Side-chain changes in an antibody Fv modelled against UPF0235 protein ENN11_01665

The target is the archaeal UPF0235 protein ENN11_01665, with the sequence: MYSKAISETGDGVLIDVMVVPNSKETAMEWDPWRSRVRVKVRARPAKGKANEEVVEVFSSVGPSRIIRGHRSREKTVLIEASPDEVTSFLASYLQKS

The starting Fv, numbered sequentially along each of its VH and VL chains, is: VH: QVQLQESGPGLVAPSQSLSITCTVSGFSLTSSAVNWVRQPPGKGLEWLGMITKADDKLYNSALKSRLSISKDNSKSQVFLKMNSLHTDDTARYYCARSSDQGMDYWGQGTTVTVSS VL: DIVLTQSPASLSASVGETVTITCRASGNIFRDLAWYQQKQGKSPQLLVYYASKLADGVPSRFSGSGSGTQYSLKINSLQPDDFGSYYCQHQFIFPFTFGGGTKLEIK

In silico complex, binder last:
């Protein structure tokens, strides 16, 4: 399922996401055809505000930054945490049926 | 060059099953999803389902009890099966590749007529 | 399921005119909307994705716009080759759905 969006590196875990700005709530959903975690954020897309909120969501797991796609809805986030910590965090959002 | 081609039975009796094969070339089924879409004569397009590059199967809500989508990556083939056919299942059936933009390549479609 | 309602269902226009087709979604689809053109007897072709981006090879006289639940396709300076049917389709959340279509006839 969402394991297709996750890669391990020496610096932590990479997550491929698709950002949905202007949402009424902060949420995560699996997008199986894009193989990305959909991250709904409240922020507008302008001036990096959506990027700041995306980083903040993942920063609860470990230090996080966008490494690809700063100007795209499709982004890659590096999380400086163990794969188990990241997997547990994602499970709390994505395993709701 | 990307191509998709549907092959189906043409005429099928009501209550029987429909099987259609989509043969693809110019891309790998491990890198792109494939959709099934149908169009009854003189009517609009109806999305039936998708098989993702990761083998997830997703279906039209109204039809999912009768649909099965599968694929064989090594043969570059995607399969649609529909059970318990009705005459209103008469349509042209398309397979279409998804990119992150949308359904960017379509087959020519194959007509299936459900009649006694 | 997200329902897409297209307007008008059919439309007649002359070569050189500008026409606009609308697509209303029953819920927010966050600009994840595509437009397809289908000429008589042929397969659909992708025109627009993500509400406003043109697919490769699509003439600039086509343009898409919209957000939230309201979307439009505009065809400037209508050409004889533009007649056919037009469908909107969302790919935001499963299941994907198409609008009912708009048949464009040249006077």
């Amino acid at each position: 399922m969402y394991s297709k969006a996750i890669s391990e590196t020496g610096d932590g875990v990479l997550i491929d996401v698709m950002v949905v700005p202007n949402s009424k709530e902060t949420a995560m959903e699996w997008d199986p055809w894009r193989s990305r975690v959909r991250v709904k954020v409240r922020a507008r897309p302008a001036k990096g505000k959506a990027n700041e909120e995306v980083v903040e969501v993942f920063s609860s797991v470990g230090p996080s930054r966008i490494i690809r796609g700063h100007r795209s809805r499709e982004k890659t986030v590096l999380i400086e945490a163990s794969p188990d910590e990241v997997t547990s965090f994602l499970a709390s959002y994505l395993q709701k049926s | 060059q990307v191509q998709l081609q549907e092959s189906g039975p043409g005429l099928v009796a009501p209550s029987q099953s429909l099987s259609i094969t989509c043969t693809v070339s110019g891309f790998s089924l491990t890198s792109s999803a494939v959709n099934w879409v149908r169009q009854p004569p003189g009517k609009g397009l109806e999305w039936l389902g998708m098989i993702t590059k990761a083998d997830d199967k997703l279906y039209n809500s109204a039809l999912k009890s009768r649909l099965s989508i599968s694929k064989d990556n090594s043969k570059s083939q995607v399969f649609l099966k529909m059970n318990s056919l009705h005459t209103d299942d008469t349509a042209r059936y398309y397979c279409a590749r998804s990119s992150d933009q949308g359904m960017d390549y379509w087959g020519q479609g194959t007509t299936v007529t459900v009649s006694s | 399921d997200i329902v897409l309602t297209q307007s008008p269902a059919s439309l007649s226009a002359s070569v050189g005119e500008t026409v606009t087709i609308t697509c209303r979604a029953s819920g927010n689809i966050f600009r994840d909307l595509a437009w397809y053109q289908q000429k008589q007897g042929k397969s659909p072709q992708l025109l627009v994705y993500y509400a406003s981006k043109l697919a490769d090879g699509v003439p600039s006289r086509f343009s898409g716009s919209g957000s939230g639940t309201q979307y439009s396709l505009k065809i400037n300076s209508l050409q004889p080759d533009d007649f056919g049917s037009y469908y909107c389709q969302h790919q935001f959340i499963f299941p994907f759905t198409f609008g009912g279509g708009t048949k464009l006839e040249i006077k």

All structures and outcomes described here are computed predictions, and none has been checked by experiment.

1. The first step is VH D56V, in CDR-H2. The starting design has no reliable placement on the target, so Asp56 has no assignable partner. The change is predicted to be harmful and is dropped. The placement remains uncertain with valine, leaving no contacts to explain the result.

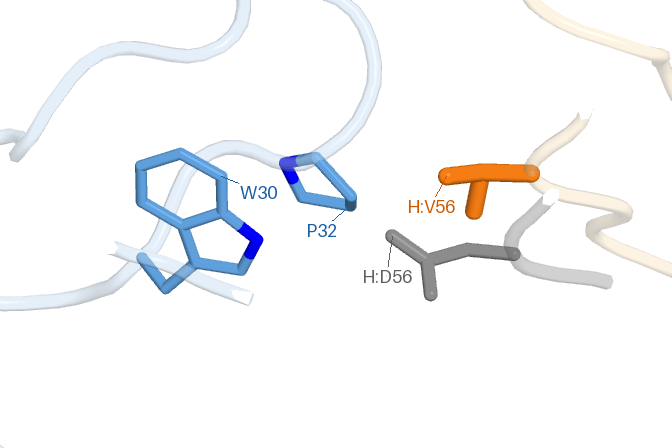
VH D56V with target Trp30 and Pro32, showing the old side chain in gray, the new one in orange and target residues in blue. Throughout, dashed lines are the polar contacts of just the one model drawn; the text counts only contacts that most of the models share.

2. VL F30V shrinks an aromatic residue in CDR-L1 whose partners are likewise unknown. A damaging effect is predicted, and Phe30 stays. The complex is still too uncertain to suggest a reason.

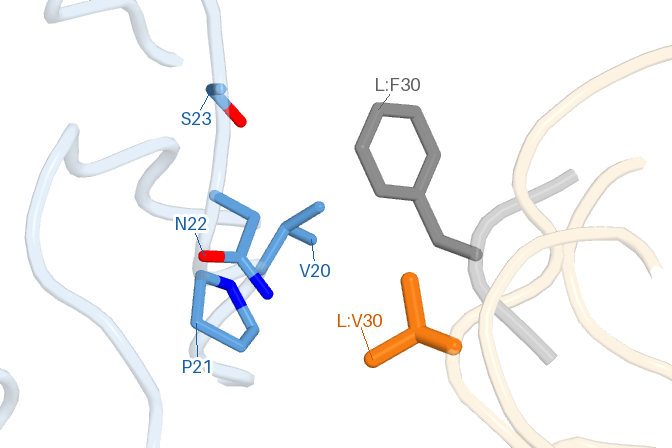
VL F30V with target Val20, Pro21, Asn22 and Ser23.

3. VL Q91Y replaces a CDR-L3 glutamine that has no dependable contacts. This is predicted to be helpful, and the variant becomes the working design. A credible complex now emerges, in which Tyr91 lies against target Trp33 and forms a backbone hydrogen bond with target Arg34. The ring probably gives the tryptophan a broad surface that glutamine cannot offer.

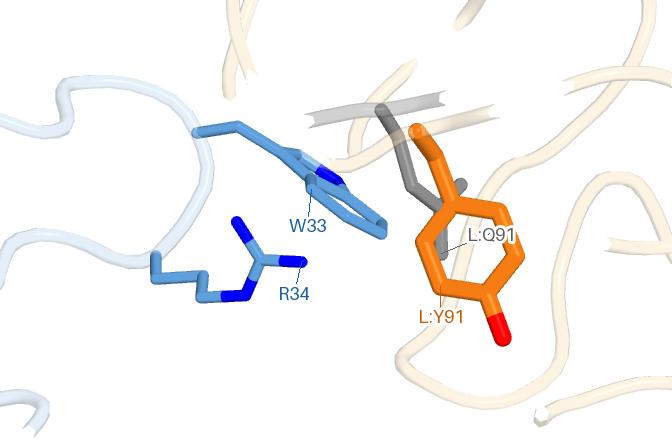
VL Q91Y with target Trp33 and Arg34.

4. VL F92Y adds a hydroxyl to the next residue, where phenylalanine rests on target Met18, Val20 and Arg38 and has a backbone hydrogen bond with Arg38. The change is predicted to be advantageous and is kept. Tyr92 retains the Arg38 contacts and exchanges the hydrophobic partners for a hydrogen bond to target Lys40. A polar tip may suit these charged strands, even though VL Tyr91 loses its bond to target Arg34 and VL Phe94 leaves target Trp33.

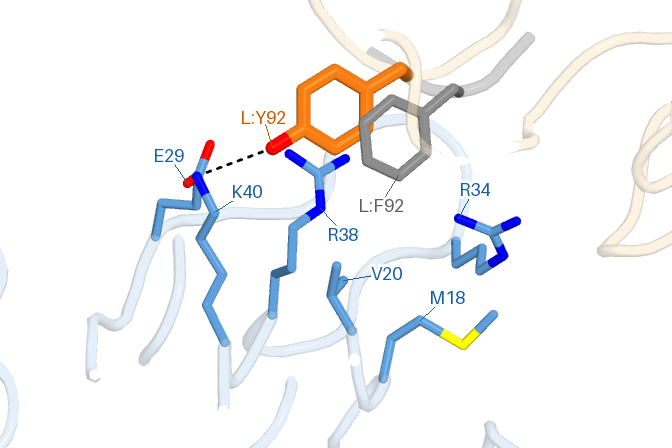
VL F92Y with target Met18, Val20, Glu29, Arg38 and Lys40.

5. VH D56F and VL Y50R are made together. VH Asp56 forms a salt bridge with target Lys4, while VL Tyr50, in CDR-L2, leans on target Arg73. The pair is predicted to be harmful and is discarded. Phe56 touches target Met1, Lys4, Trp30 and Pro32 but cannot form the salt bridge, and Arg50 brings a positive charge close to Arg73. Either electrostatic penalty could outweigh the added packing.

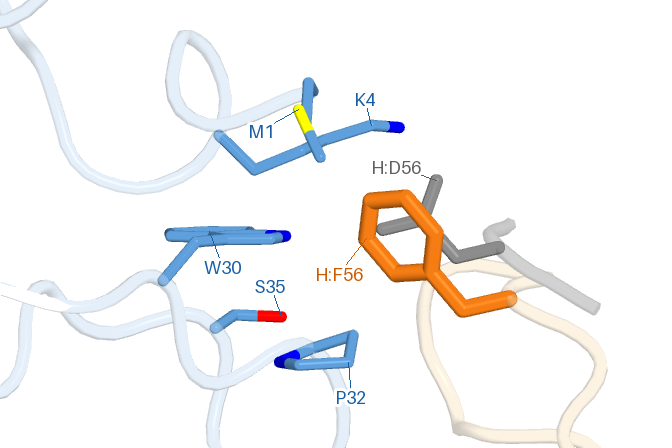
VH D56F with target Met1, Lys4, Trp30 and Pro32.

6. VH S98I/Q101E alters CDR-H3, where Ser98 touches target Trp33 and Gln101 has no persistent partner. The combination is predicted to be helpful and enters the working design. Ile98 meets Trp33 with a larger nonpolar surface, and Glu101 forms a salt bridge with target Arg73; either may contribute. VH Thr52 and VL Phe94 also reach Trp33, while VL Tyr91 leaves it and VL Asp32 loses a salt bridge to target Arg34.

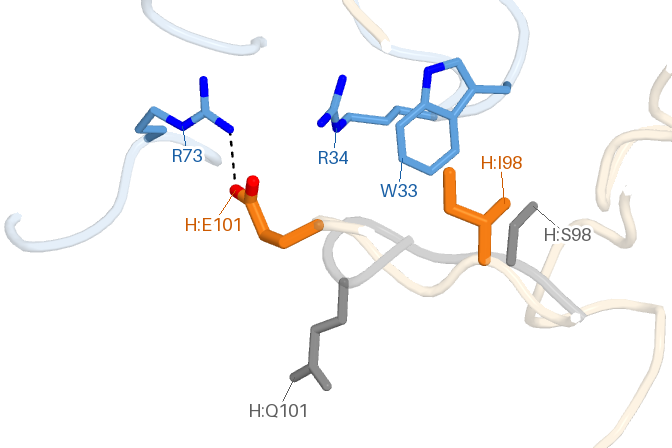
VH S98I/Q101E with target Trp33, Arg34 and Arg73.

7. The next step combines VH D100W with VL I93D. VH Asp100 has a backbone hydrogen bond with target Arg34 but sits against the like-charged target Glu74, and VL Ile93 makes no lasting contact. Together the changes are predicted to be damaging, so neither is kept. Asp93 gains a salt bridge to target Arg38, while Trp100 lies on Glu74 without the Arg34 bond. That loss may matter, but the changes cannot be judged separately.

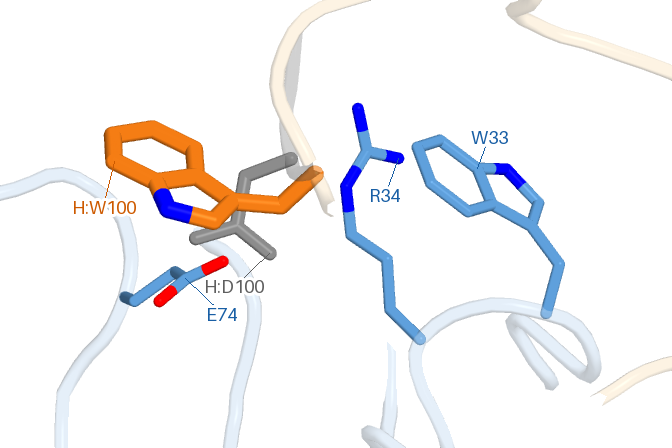
VH D100W with target Trp33, Arg34 and Glu74.

8. VH A54L enlarges a CDR-H2 alanine that only grazes target Lys4 and Ser35. It is predicted to be harmless, with no clear gain, and Ala54 remains. Leucine contacts both residues more fully, but covering these polar neighbours seems to be worth little.

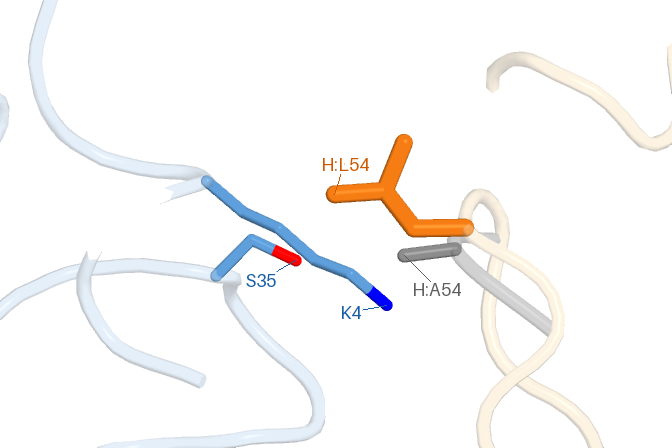
VH A54L with target Lys4 and Ser35.

9. VH S99T and VL F96Y each add a small group near target Trp33, which VH Ser99 brushes and CDR-L3 residue VL Phe96 presses against. The pair is predicted to be severely damaging and is rejected. The Fv no longer has a reliable placement. There may be little room here for an extra methyl or hydroxyl, though which is responsible is unknown.

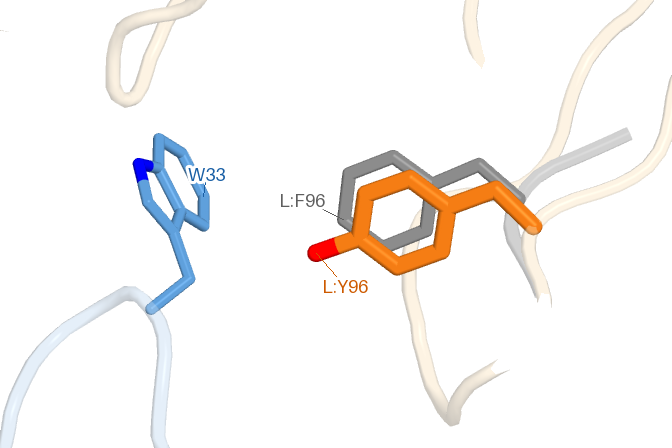
VL F96Y with target Trp33.

10. VH D100K reverses the charge of the aspartate that borders target Glu74 and bonds to target Arg34. The predicted effect is harmful, and the working design stands. Lys100 forms no salt bridge with Glu74, loses the Arg34 bond and only skims target Trp33. VL Tyr92 also loses a hydrogen bond to target Glu29. As with tryptophan, a larger side chain may fit this position poorly.

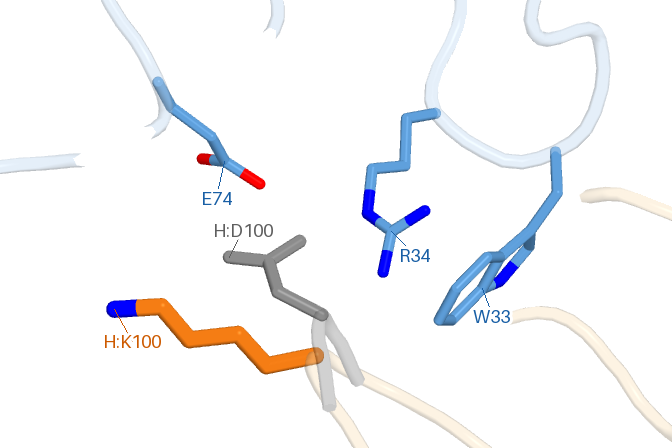
VH D100K with target Trp33, Arg34 and Glu74.

11. VH T52R places a long, charged side chain in CDR-H2, where threonine sits against target Trp33. This is predicted to be very harmful, and Thr52 is retained. Arg52 still touches Trp33 and adds a hydrogen bond to the backbone of target Pro32, so the contacts do not explain the loss. Crowding beside the tryptophan is one possibility.

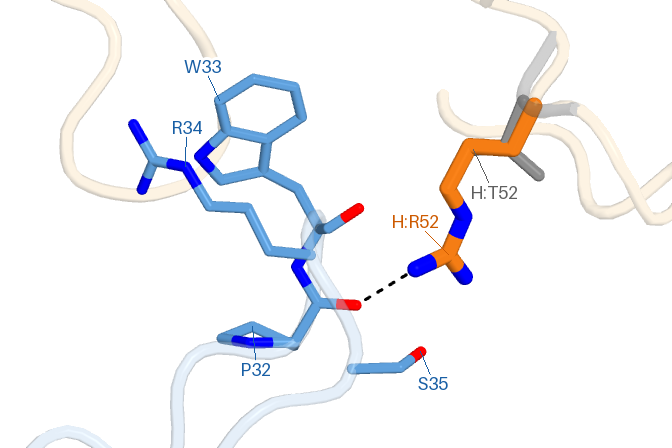
VH T52R with target Pro32, Trp33, Arg34 and Ser35, the old binder being superimposed on the new pose.

12. VH I98S/E101S puts serine in place of both the isoleucine on target Trp33 and the glutamate paired with target Arg73. The step is predicted to be damaging and is not adopted. Ser98 still touches Trp33, but Ser101 has no stable partner. VL Asp32 and VL Tyr91 recover their contacts with target Arg34 and Trp33, respectively, apparently without making up for the lost bridge, the smaller nonpolar surface, or both.

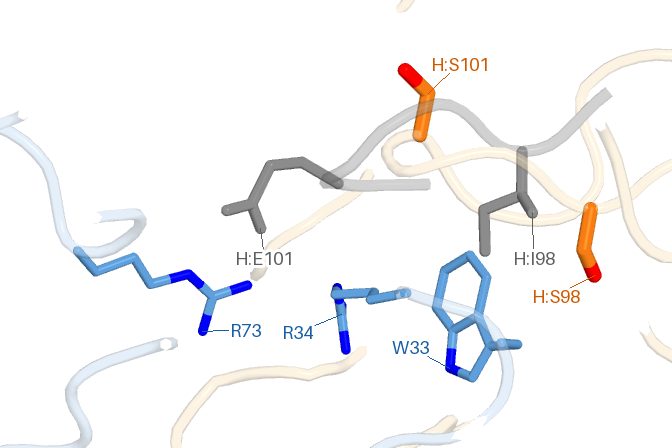
VH I98S/E101S with target Trp33, Arg34 and Arg73.

13. VH E101D shortens the acid that pairs with target Arg73. The change is predicted to be tolerated, leaving the design about level, and Glu101 stays. Aspartate preserves the salt bridge, and VL Asp32 again pairs with target Arg34. Charge seems to matter more than exact length at VH position 101.

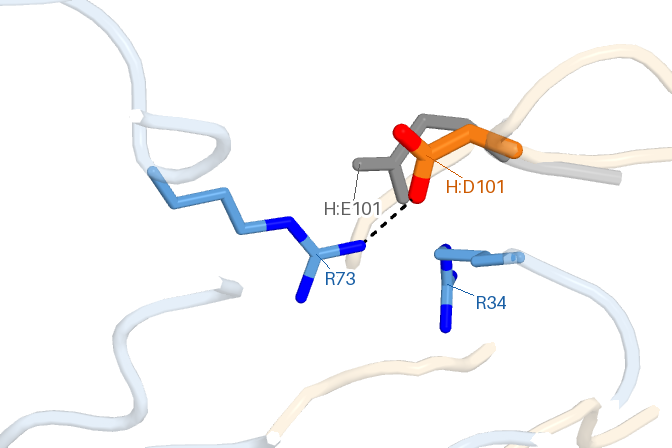
VH E101D with target Arg34 and Arg73.

14. VH D100S is paired with VL F94I. VH Asp100 still bonds to target Arg34 beside target Glu74, and VL Phe94 covers target Pro32 and Trp33. The pair is predicted to be advantageous and is carried forward. Ser100 keeps the backbone bond that tryptophan and lysine lost, and replaces the repulsion from Glu74 with a hydrogen bond. Ile94 holds only Pro32, while VH Leu58 and VL Tyr91 engage Trp33 and the VL Asp32 bridge to Arg34 returns. Serine offers the clearer explanation, although its effect is not isolated.

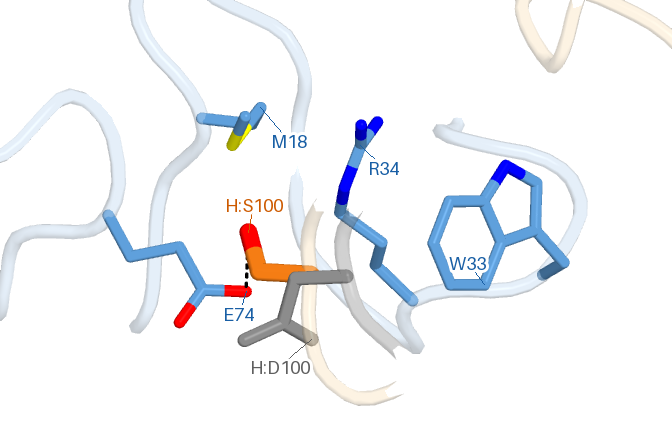
VH D100S with target Trp33, Arg34 and Glu74.

15. VH L58F and VL I93Y introduce aromatic rings where Leu58, in CDR-H2, contacts target Trp33 and Ile93 lightly touches target Pro32. This step is predicted to be helpful, and both changes are kept. Phe58 spans Pro32 and Trp33, whereas Tyr93 has no consistent partner and VL Tyr92 loses its bond to target Lys40. Wider coverage of the target loop is a plausible cause, but the credit cannot be assigned to Phe58 alone.

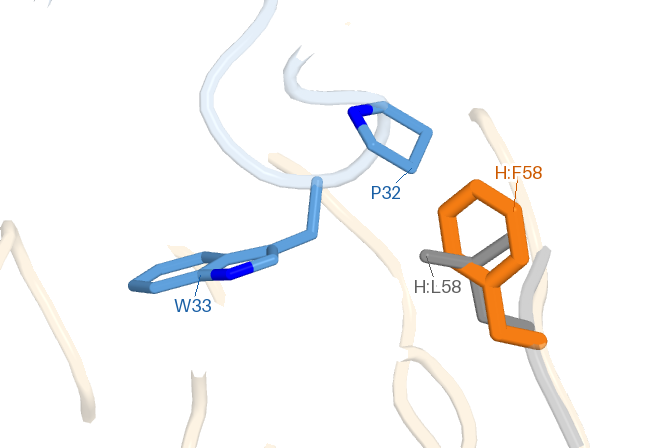
VH L58F with target Pro32 and Trp33.

The best design overall carries VH L58F/S98I/D100S/Q101E and VL Q91Y/F92Y/I93Y/F94I. It is predicted to be far better than the start and has a confidently modelled interface. Its sequence is: VH: QVQLQESGPGLVAPSQSLSITCTVSGFSLTSSAVNWVRQPPGKGLEWLGMITKADDKFYNSALKSRLSISKDNSKSQVFLKMNSLHTDDTARYYCARISSEGMDYWGQGTTVTVSS VL: DIVLTQSPASLSASVGETVTITCRASGNIFRDLAWYQQKQGKSPQLLVYYASKLADGVPSRFSGSGSGTQYSLKINSLQPDDFGSYYCQHYYYIPFTFGGGTKLEIK

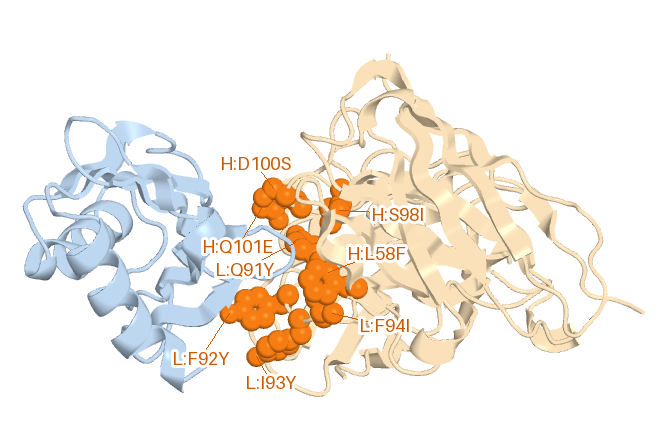
The final complex, with the target in pale blue, the binder in pale orange and side chains that differ from the start as orange spheres.

The predictions favor a binder that surrounds target Trp33 with aromatic and other uncharged side chains, here VH Met50, Thr52, Phe58 and Ile98 and VL Tyr91, Ile94 and Phe96. Acidic residues suit the basic groups nearby: VH Asp56 for target Lys4, glutamate or aspartate at VH 101 for target Arg73, and VL Asp32 for target Arg34 and Arg73. VH 100 appears to need a small polar residue that can bond to both target Arg34 and Glu74. Rings complete the interface, with VL Phe30 on target Val20 and Lys40, VL Tyr50 on target Arg73, and VL Tyr92 on target Arg38 and Glu29, where it also hydrogen-bonds.

The predictions disfavor arginine at VH 52, long or bulky residues at VH 100, and valine at VH 56 or VL 30. They also argue against enlarging VH Ser99 and VL Phe96 together, and against giving up the Lys4 bridge while placing a positive charge beside target Arg73. Extra contact alone, as at VH 54, is not expected to improve the design.